User: The target is KEOPS complex subunit Cgi121 from Halobacteriales.

Target sequence: MKTVTGRVTIDGDDDLQSFLDSLRRVGTDHDVLVQAFDARYIAGSAHLESALAHAKRSMERGENVADDLAVEVLCYAAGRRQIDRAMELGLGTGEQSVIVLIDGEREAAAAEGVAELVSAGSVAPSEERLTDFFGITRAERAATTGTLTDLVLERVALLDVEK

Starting minibinder: MEEVKEFLKAFAKFKKSGAPMSLREFLKKMLKEEGEEEEFDIVDSSDPEDAVFKVGKGRLKSYAKAAEKLAA

Co-folded model of the target and the binder:
Amino acid sequence: MKTVTGRVTIDGDDDLQSFLDSLRRVGTDHDVLVQAFDARYIAGSAHLESALAHAKRSMERGENVADDLAVEVLCYAAGRRQIDRAMELGLGTGEQSVIVLIDGEREAAAAEGVAELVSAGSVAPSEERLTDFFGITRAERAATTGTLTDLVLERVALLDVEK
Amino acid sequence: MEEVKEFLKAFAKFKKSGAPMSLREFLKKMLKEEGEEEEFDIVDSSDPEDAVFKVGKGRLKSYAKAAEKLAA
């Protein structure tokens, strides 16, 4: 797995679709998974590594909610079975920070292609968005000696067993 | 693997009962009750799910029952 971080400015829905089509083309040209995320909702690389591993196992077991591995990864990264809720971690319009997940044998070459589609810039998770989206309370945060990332990873791990 | 899923299912119900305890803190609580505090370093250095695999082997049925009692 590789990640590419950067910034993008998306000027309306047509521009969003064009950008997503460019990412999909990099994926098909290199035979790799490509999925973009709003960087504010991603706790770190371990978050995406866990989501990818869970999504692959789900697909192998026929337990997946989405037919597309990229969408299944999005669901696990969000800790949500409902695809429309998971899509909140996806890209929208406007100026935004992105993390692009790339996975496959030719991921290094694909990552170079993706890096040309984004602008340089620092990215960071938003603690407010992580706590609000993942439902992490102040009591839970105060009671743990672990990091906020650990609590997000817990939410990802619990997705398959929640009913 | 099935024991891990059964434990995580019981722990998820415990979390829904309003408990603020993280998975990592729950594992430490169980280890402390067993006198296995040496294992705390493994729990702290592992991702939460990996910690379940590393310190929970052979113990997960007991841990699941503990989570169920605490959720009641």

All structures and effects on binding here are computed, and none has been checked by experiment.

The first candidate is F53R, in the binder's helix 4, where Phe53 has no consistent contact with the target. How does it fare?

Advisor: It comes out ahead in the prediction and becomes the current lead. Arg53 sits near the target's Arg57, a pairing of positive charges that does not explain a gain. The benefit may be indirect, since the binder's Phe11 now rests against target Glu154, and its Pro20 against target Glu140.

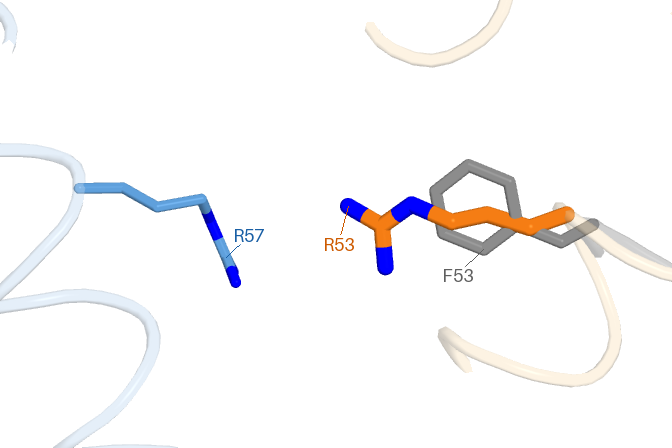
F53R is shown near target Arg57, with the old side chain gray, the new one orange and the target blue. These views use one predicted model apiece and draw its polar contacts as dashes; the text goes by what most predictions agree on, which may be fewer bonds.

User: In helix 2, Glu25 lies against target Thr144 and hydrogen-bonds to Thr145, including its backbone. What does E25D do?

Advisor: This candidate ranks better, so the current lead now carries F53R and E25D. Asp25 keeps the hydrogen bonds and settles against Thr145, while binder Arg53 is no longer close to target Arg57. The longer glutamate may have been an awkward fit beside this target loop.

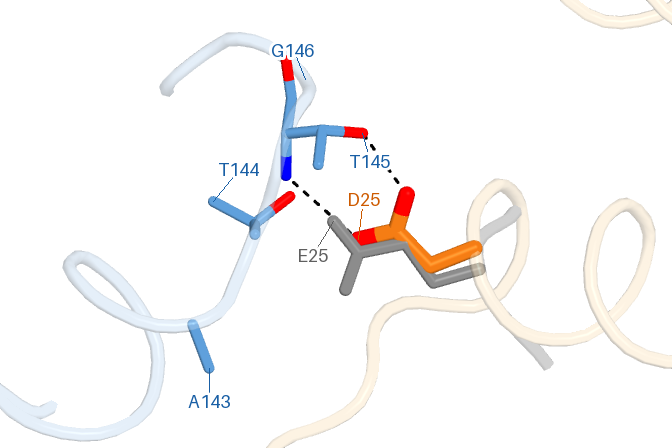
E25D is shown with target Ala143, Thr144, Thr145 and Gly146.

User: Ser22, in a binder loop, hydrogen-bonds to target Thr144. What about S22Y?

Advisor: It ranks far worse than the current lead, and the binder cannot be placed reliably on the target. A likely reason is that tyrosine's ring needs much more room than serine's small side chain occupies.

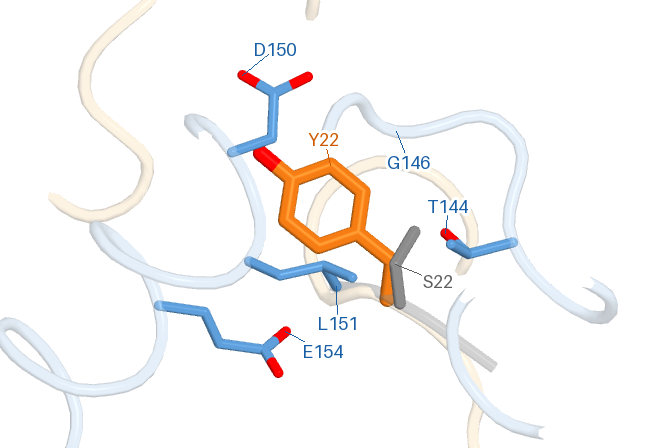
S22Y is shown with target Thr144, Asp150, Leu151 and Glu154.

User: D25G removes the helix 2 side chain that touches and hydrogen-bonds to target Thr145. What happens?

Advisor: The ranking is about level, and the current lead keeps Asp25. Gly25 makes no lasting target contact, and binder Arg53 is again near target Arg57. The hydrogen bonds seem to add little overall, perhaps because polar groups must give up bonds to water to form them.

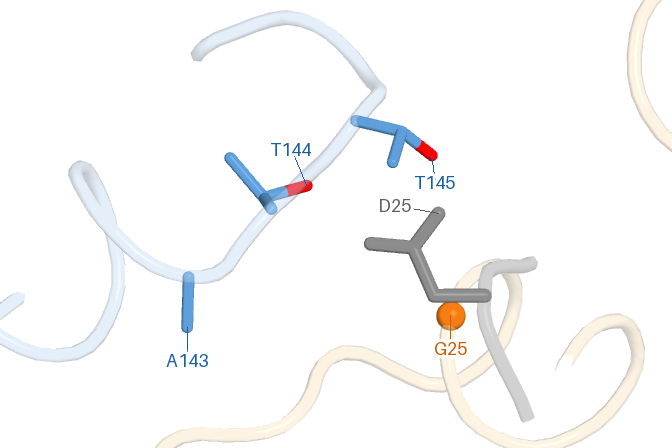
D25G is shown with target Ala143, Thr144 and Thr145.

User: Glu49, in helix 4, hydrogen-bonds to target His54 and lies against Ala157. How does E49D compare?

Advisor: It falls far behind in the prediction. Asp49 keeps the same partners, and binder Arg53 approaches target Arg57, so the contacts hardly explain so large a drop. Possibly the shorter side chain reaches His54 only with strain.

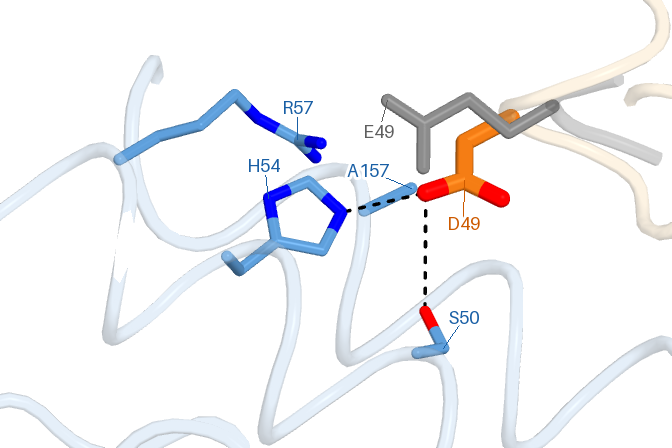
E49D is shown with target Ser50, His54, Arg57 and Ala157.

User: In helix 1, Leu8 nestles against target Leu158 and Val161. What comes of L8Y?

Advisor: The result is a much poorer predicted binder. Tyr8 keeps those neighbours and adds target Ala157, while binder Glu49 gains a hydrogen bond to target Ser50 and presses against His54. Added contacts need not mean a better fit, and the rigid ring may sit badly on this hydrophobic patch.

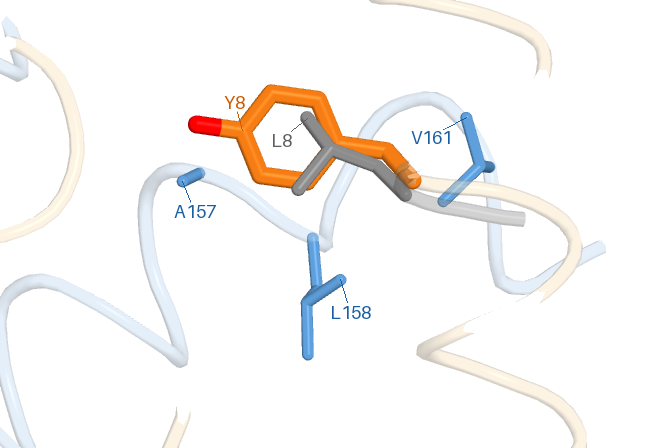
L8Y is shown with target Ala157, Leu158 and Val161.

User: And L8F, replacing that same leucine beside Leu158 and Val161 with a ring that has no hydroxyl?

Advisor: It also ranks far worse. Phe8 still touches those target residues, and binder Arg53 comes close to target Arg57. This suggests that the trouble with tyrosine lies in aromatic size or shape more than in its hydroxyl.

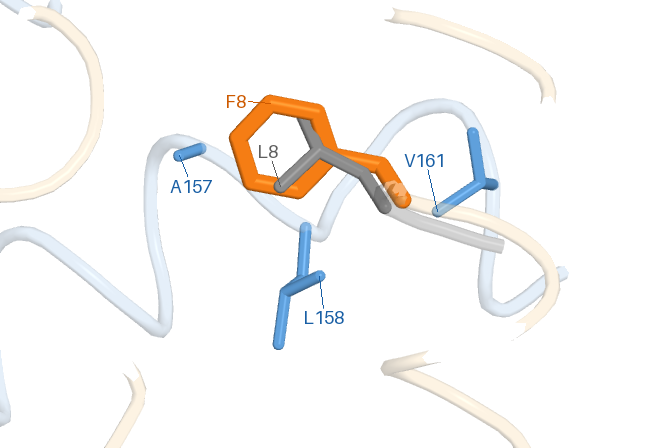
L8F is shown with target Ala157, Leu158 and Val161.

User: Lys15, in helix 1, forms salt bridges with target Glu140 and Glu154, though it also lies near the positive Arg155. What does K15E do?

Advisor: This swap comes out far behind, with no dependable bound arrangement predicted. Reversing the charge probably turns attraction to the target's glutamates into repulsion, which Arg155 cannot offset.

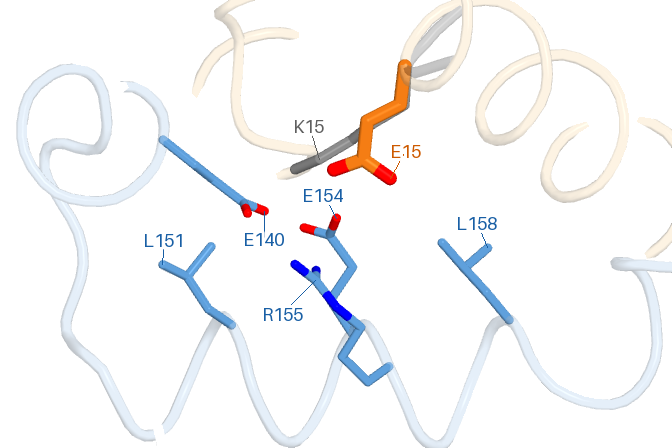
K15E is laid onto the earlier design's pose, with target Glu140, Glu154 and Arg155.

User: Asp47, in a binder loop, rests against target Leu153. How does D47A rank?

Advisor: It ranks worse than the current lead. Ala47 only grazes Leu153, so lost packing is a plausible cause. Elsewhere, binder Asp25 gains a hydrogen bond to target Thr144, and binder Arg53 nears target Arg57.

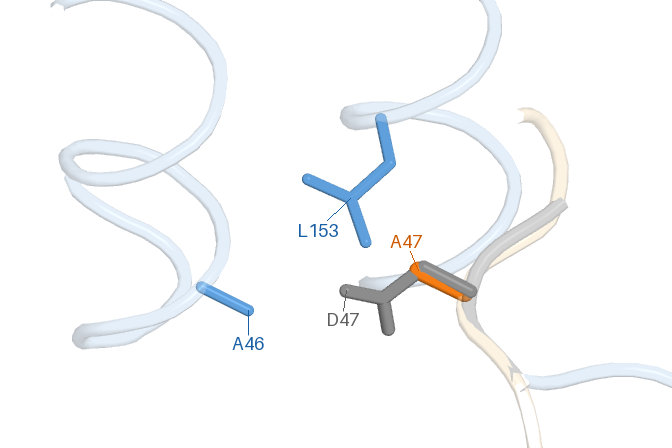
D47A is shown with target Ala46 and Leu153.

User: What about D47I, at the same contact with Leu153?

Advisor: The prediction is essentially unchanged, and Asp47 stays. Ile47 lies against Leu153, with the same shifts at binder Asp25 and Arg53 as in the alanine candidate. That comparison suggests that enough bulk to meet Leu153 matters more here than charge.

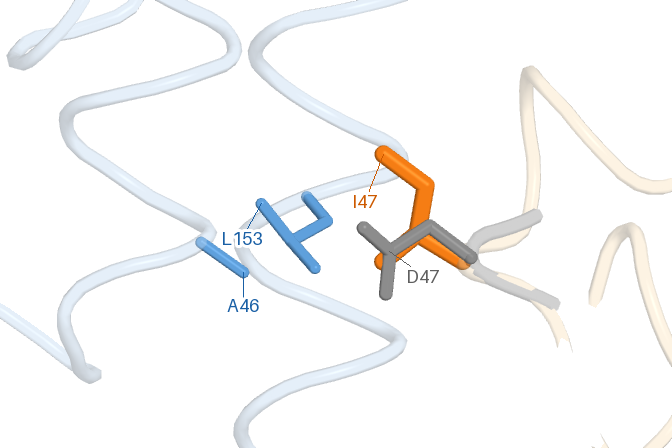
D47I is shown with target Ala46 and Leu153.

User: L8E puts a charge in helix 1 where leucine meets target Leu158 and Val161. What is the outcome?

Advisor: It is a far poorer predicted binder, and its position on the target is uncertain. Burying a carboxylate against hydrophobic side chains would cost it its surrounding water without supplying a partner, which likely accounts for the drop.

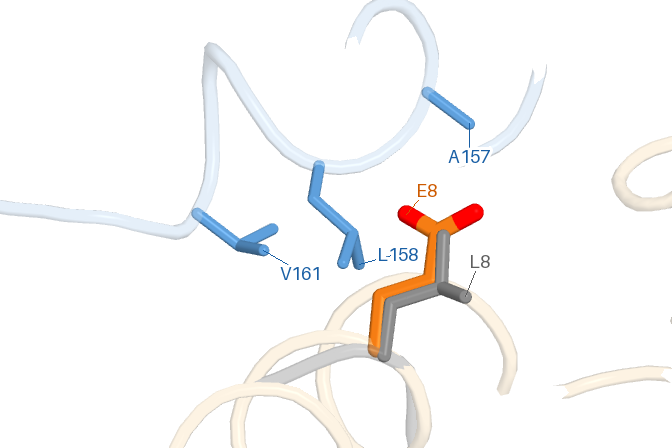
L8E is laid onto the earlier design's pose, with target Ala157, Leu158 and Val161.

User: Ala12, also in helix 1, just brushes target Leu158, Val161 and Glu162. How does A12L do?

Advisor: It roughly ties with the current lead and is not carried forward. Leu12 makes fuller contact with those residues. There appears to be room for a larger side chain, but little reward for filling it.

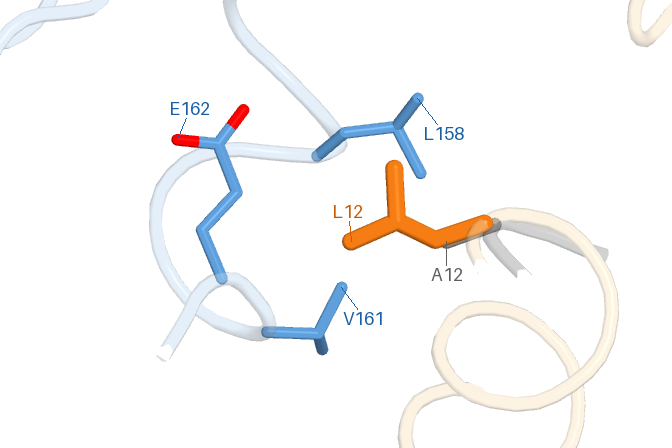
A12L is shown with target Leu158, Val161 and Glu162.

User: S22T adds a methyl group to the loop serine that hydrogen-bonds to target Thr144. What follows?

Advisor: This candidate comes out behind in the prediction. Thr22 touches target Thr144 and Leu151 but loses the hydrogen bond. Binder Asp25 gains a hydrogen bond to Thr144 while losing its packing against Thr145, and binder Phe11 parts from target Glu154. Even a little extra bulk may unsettle this tight spot.

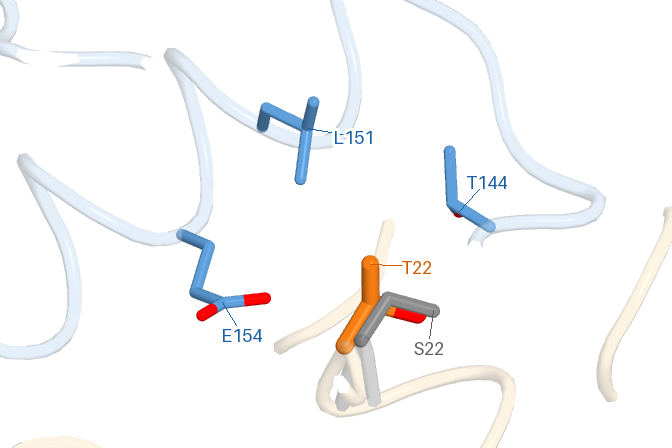
S22T is shown with target Thr144, Leu151 and Glu154.

User: Phe11, in helix 1, lies against target Glu154 and Leu158. What does F11M give?

Advisor: It ranks far worse, and no trustworthy placement emerges. Methionine is hydrophobic too, but its flexible chain may not replace the broad ring, either against the target or in supporting the binder's own fold.

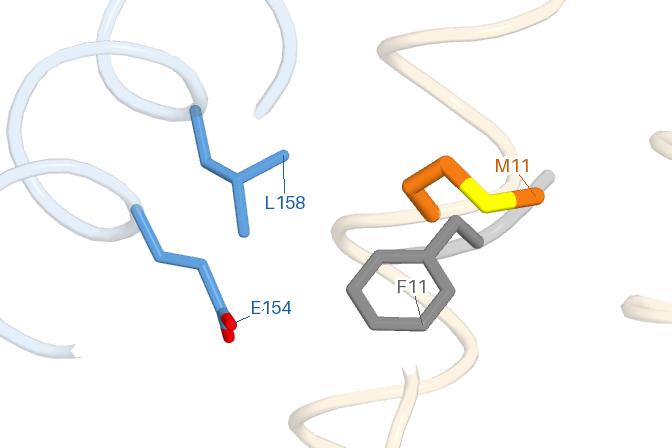
F11M is laid onto the earlier design's pose, with target Glu154 and Leu158.

User: How about E49P, at the helix 4 glutamate that meets target His54 and Ala157?

Advisor: The prediction puts it far behind and leaves the bound arrangement unresolved. Proline's side chain can neither reach as far nor hydrogen-bond to His54, and its ring may also constrain the backbone unfavorably.

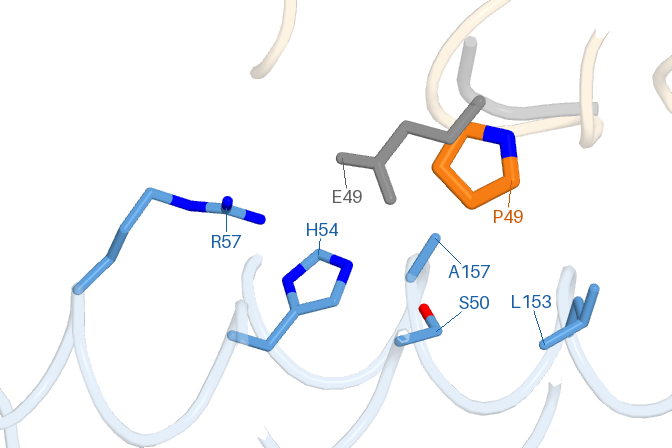
E49P is shown with target Ser50, His54, Leu153 and Ala157.

User: Arg24, in helix 2, forms a salt bridge with target Asp150. What does R24K do?

Advisor: It ranks far better and joins F53R and E25D in the current lead. Lys24 keeps the salt bridge and also lies snugly against Asp150. The slimmer lysine may fit more closely than arginine's broad tip, apparently outweighing the new proximity of binder Asp47 to that same negative residue.

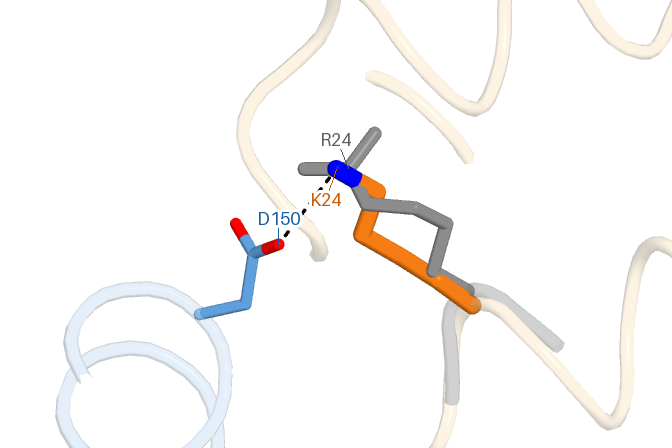
R24K is shown with target Asp150.

User: K15L puts a neutral side chain in helix 1, where lysine pairs with target Glu140 and Glu154 near Arg155. How does it compare?

Advisor: It is a much poorer predicted binder than the current lead, with no reliable placement. Since both removing and reversing the charge fare badly, the salt bridges probably help anchor the binder.

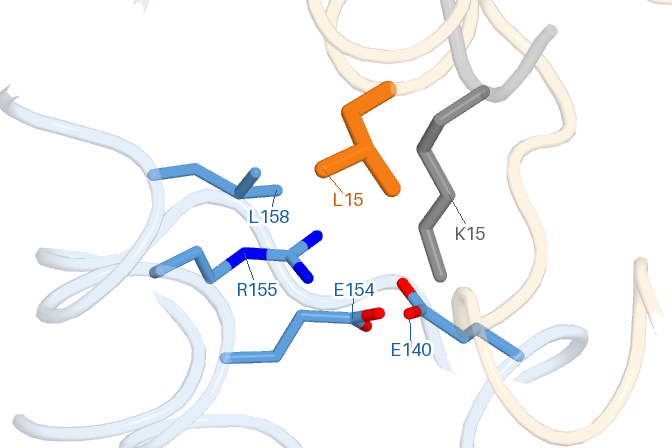
K15L is shown with target Glu140, Glu154, Arg155 and Leu158.

User: E49M replaces the helix 4 glutamate that hydrogen-bonds to target His54 and touches Ala157. What happens?

Advisor: It ranks worse. Met49 still meets Ala157 but loses the bond to His54. Taken with aspartate and proline, this suggests that the position needs both reach and a polar tip.

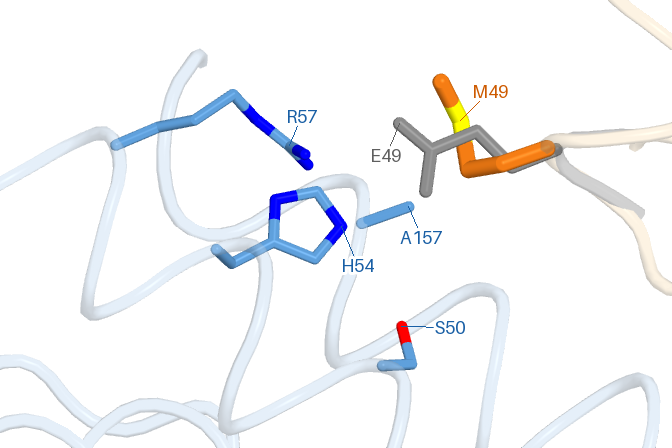
E49M is shown with target Ser50, His54, Arg57 and Ala157.

User: Glu39, in helix 3, has no persistent contact with the target. What about E39M?

Advisor: The ranking hardly moves, so the current lead stands. Met39 does not engage the target either, which is probably why the swap matters so little.

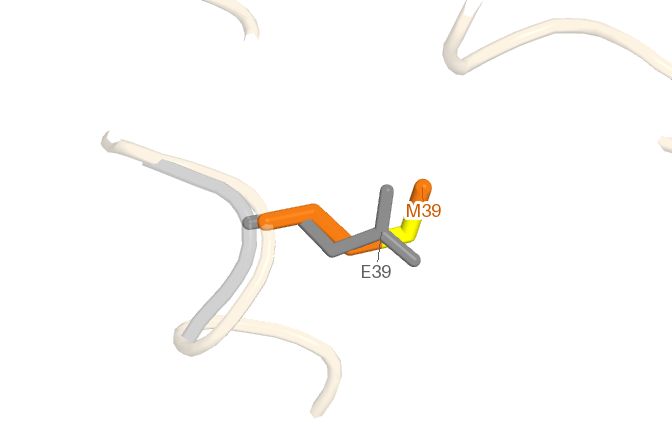
E39M is shown with no target residue close enough to draw.

User: Which design is best overall, and what does this target want from a binder?

Advisor: The best carries R24K, E25D and F53R. It ranks far better than the start, and its interface is predicted with confidence.

Final sequence: MEEVKEFLKAFAKFKKSGAPMSLKDFLKKMLKEEGEEEEFDIVDSSDPEDAVRKVGKGRLKSYAKAAEKLAA

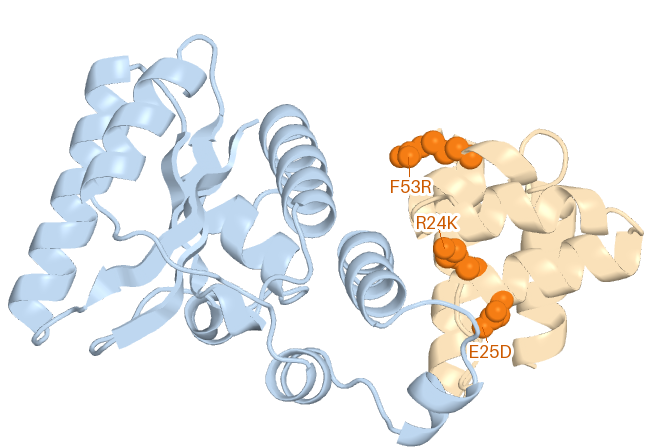
The whole final complex is shown with the target pale blue, the binder pale orange and the side chains that differ from the start as orange spheres.

The predictions favor a close hydrophobic fit next to well-placed positive charges. The target patch at Leu158 and Val161 suits the binder's Leu8, with Phe11 alongside on Leu158. The target's acidic residues suit lysines, with binder Lys15 pairing with Glu140 and Glu154, and Lys24 with Asp150.

Around these, the binder is predicted to do best with a small hydrogen-bonding serine at 22, enough bulk at 47 to meet target Leu153, and a glutamate at 49 to reach target His54. Aspartate is preferred to glutamate at 25, though glycine does about as well, and arginine is preferred to phenylalanine at 53 for reasons that remain unclear. The swaps at 12 and 39 make little difference.

The predictions argue against aromatic or acidic side chains at binder position 8, methionine at 11, losing the positive charge at 15, enlarging 22, trimming 47 to alanine, and giving up either length or polarity at 49.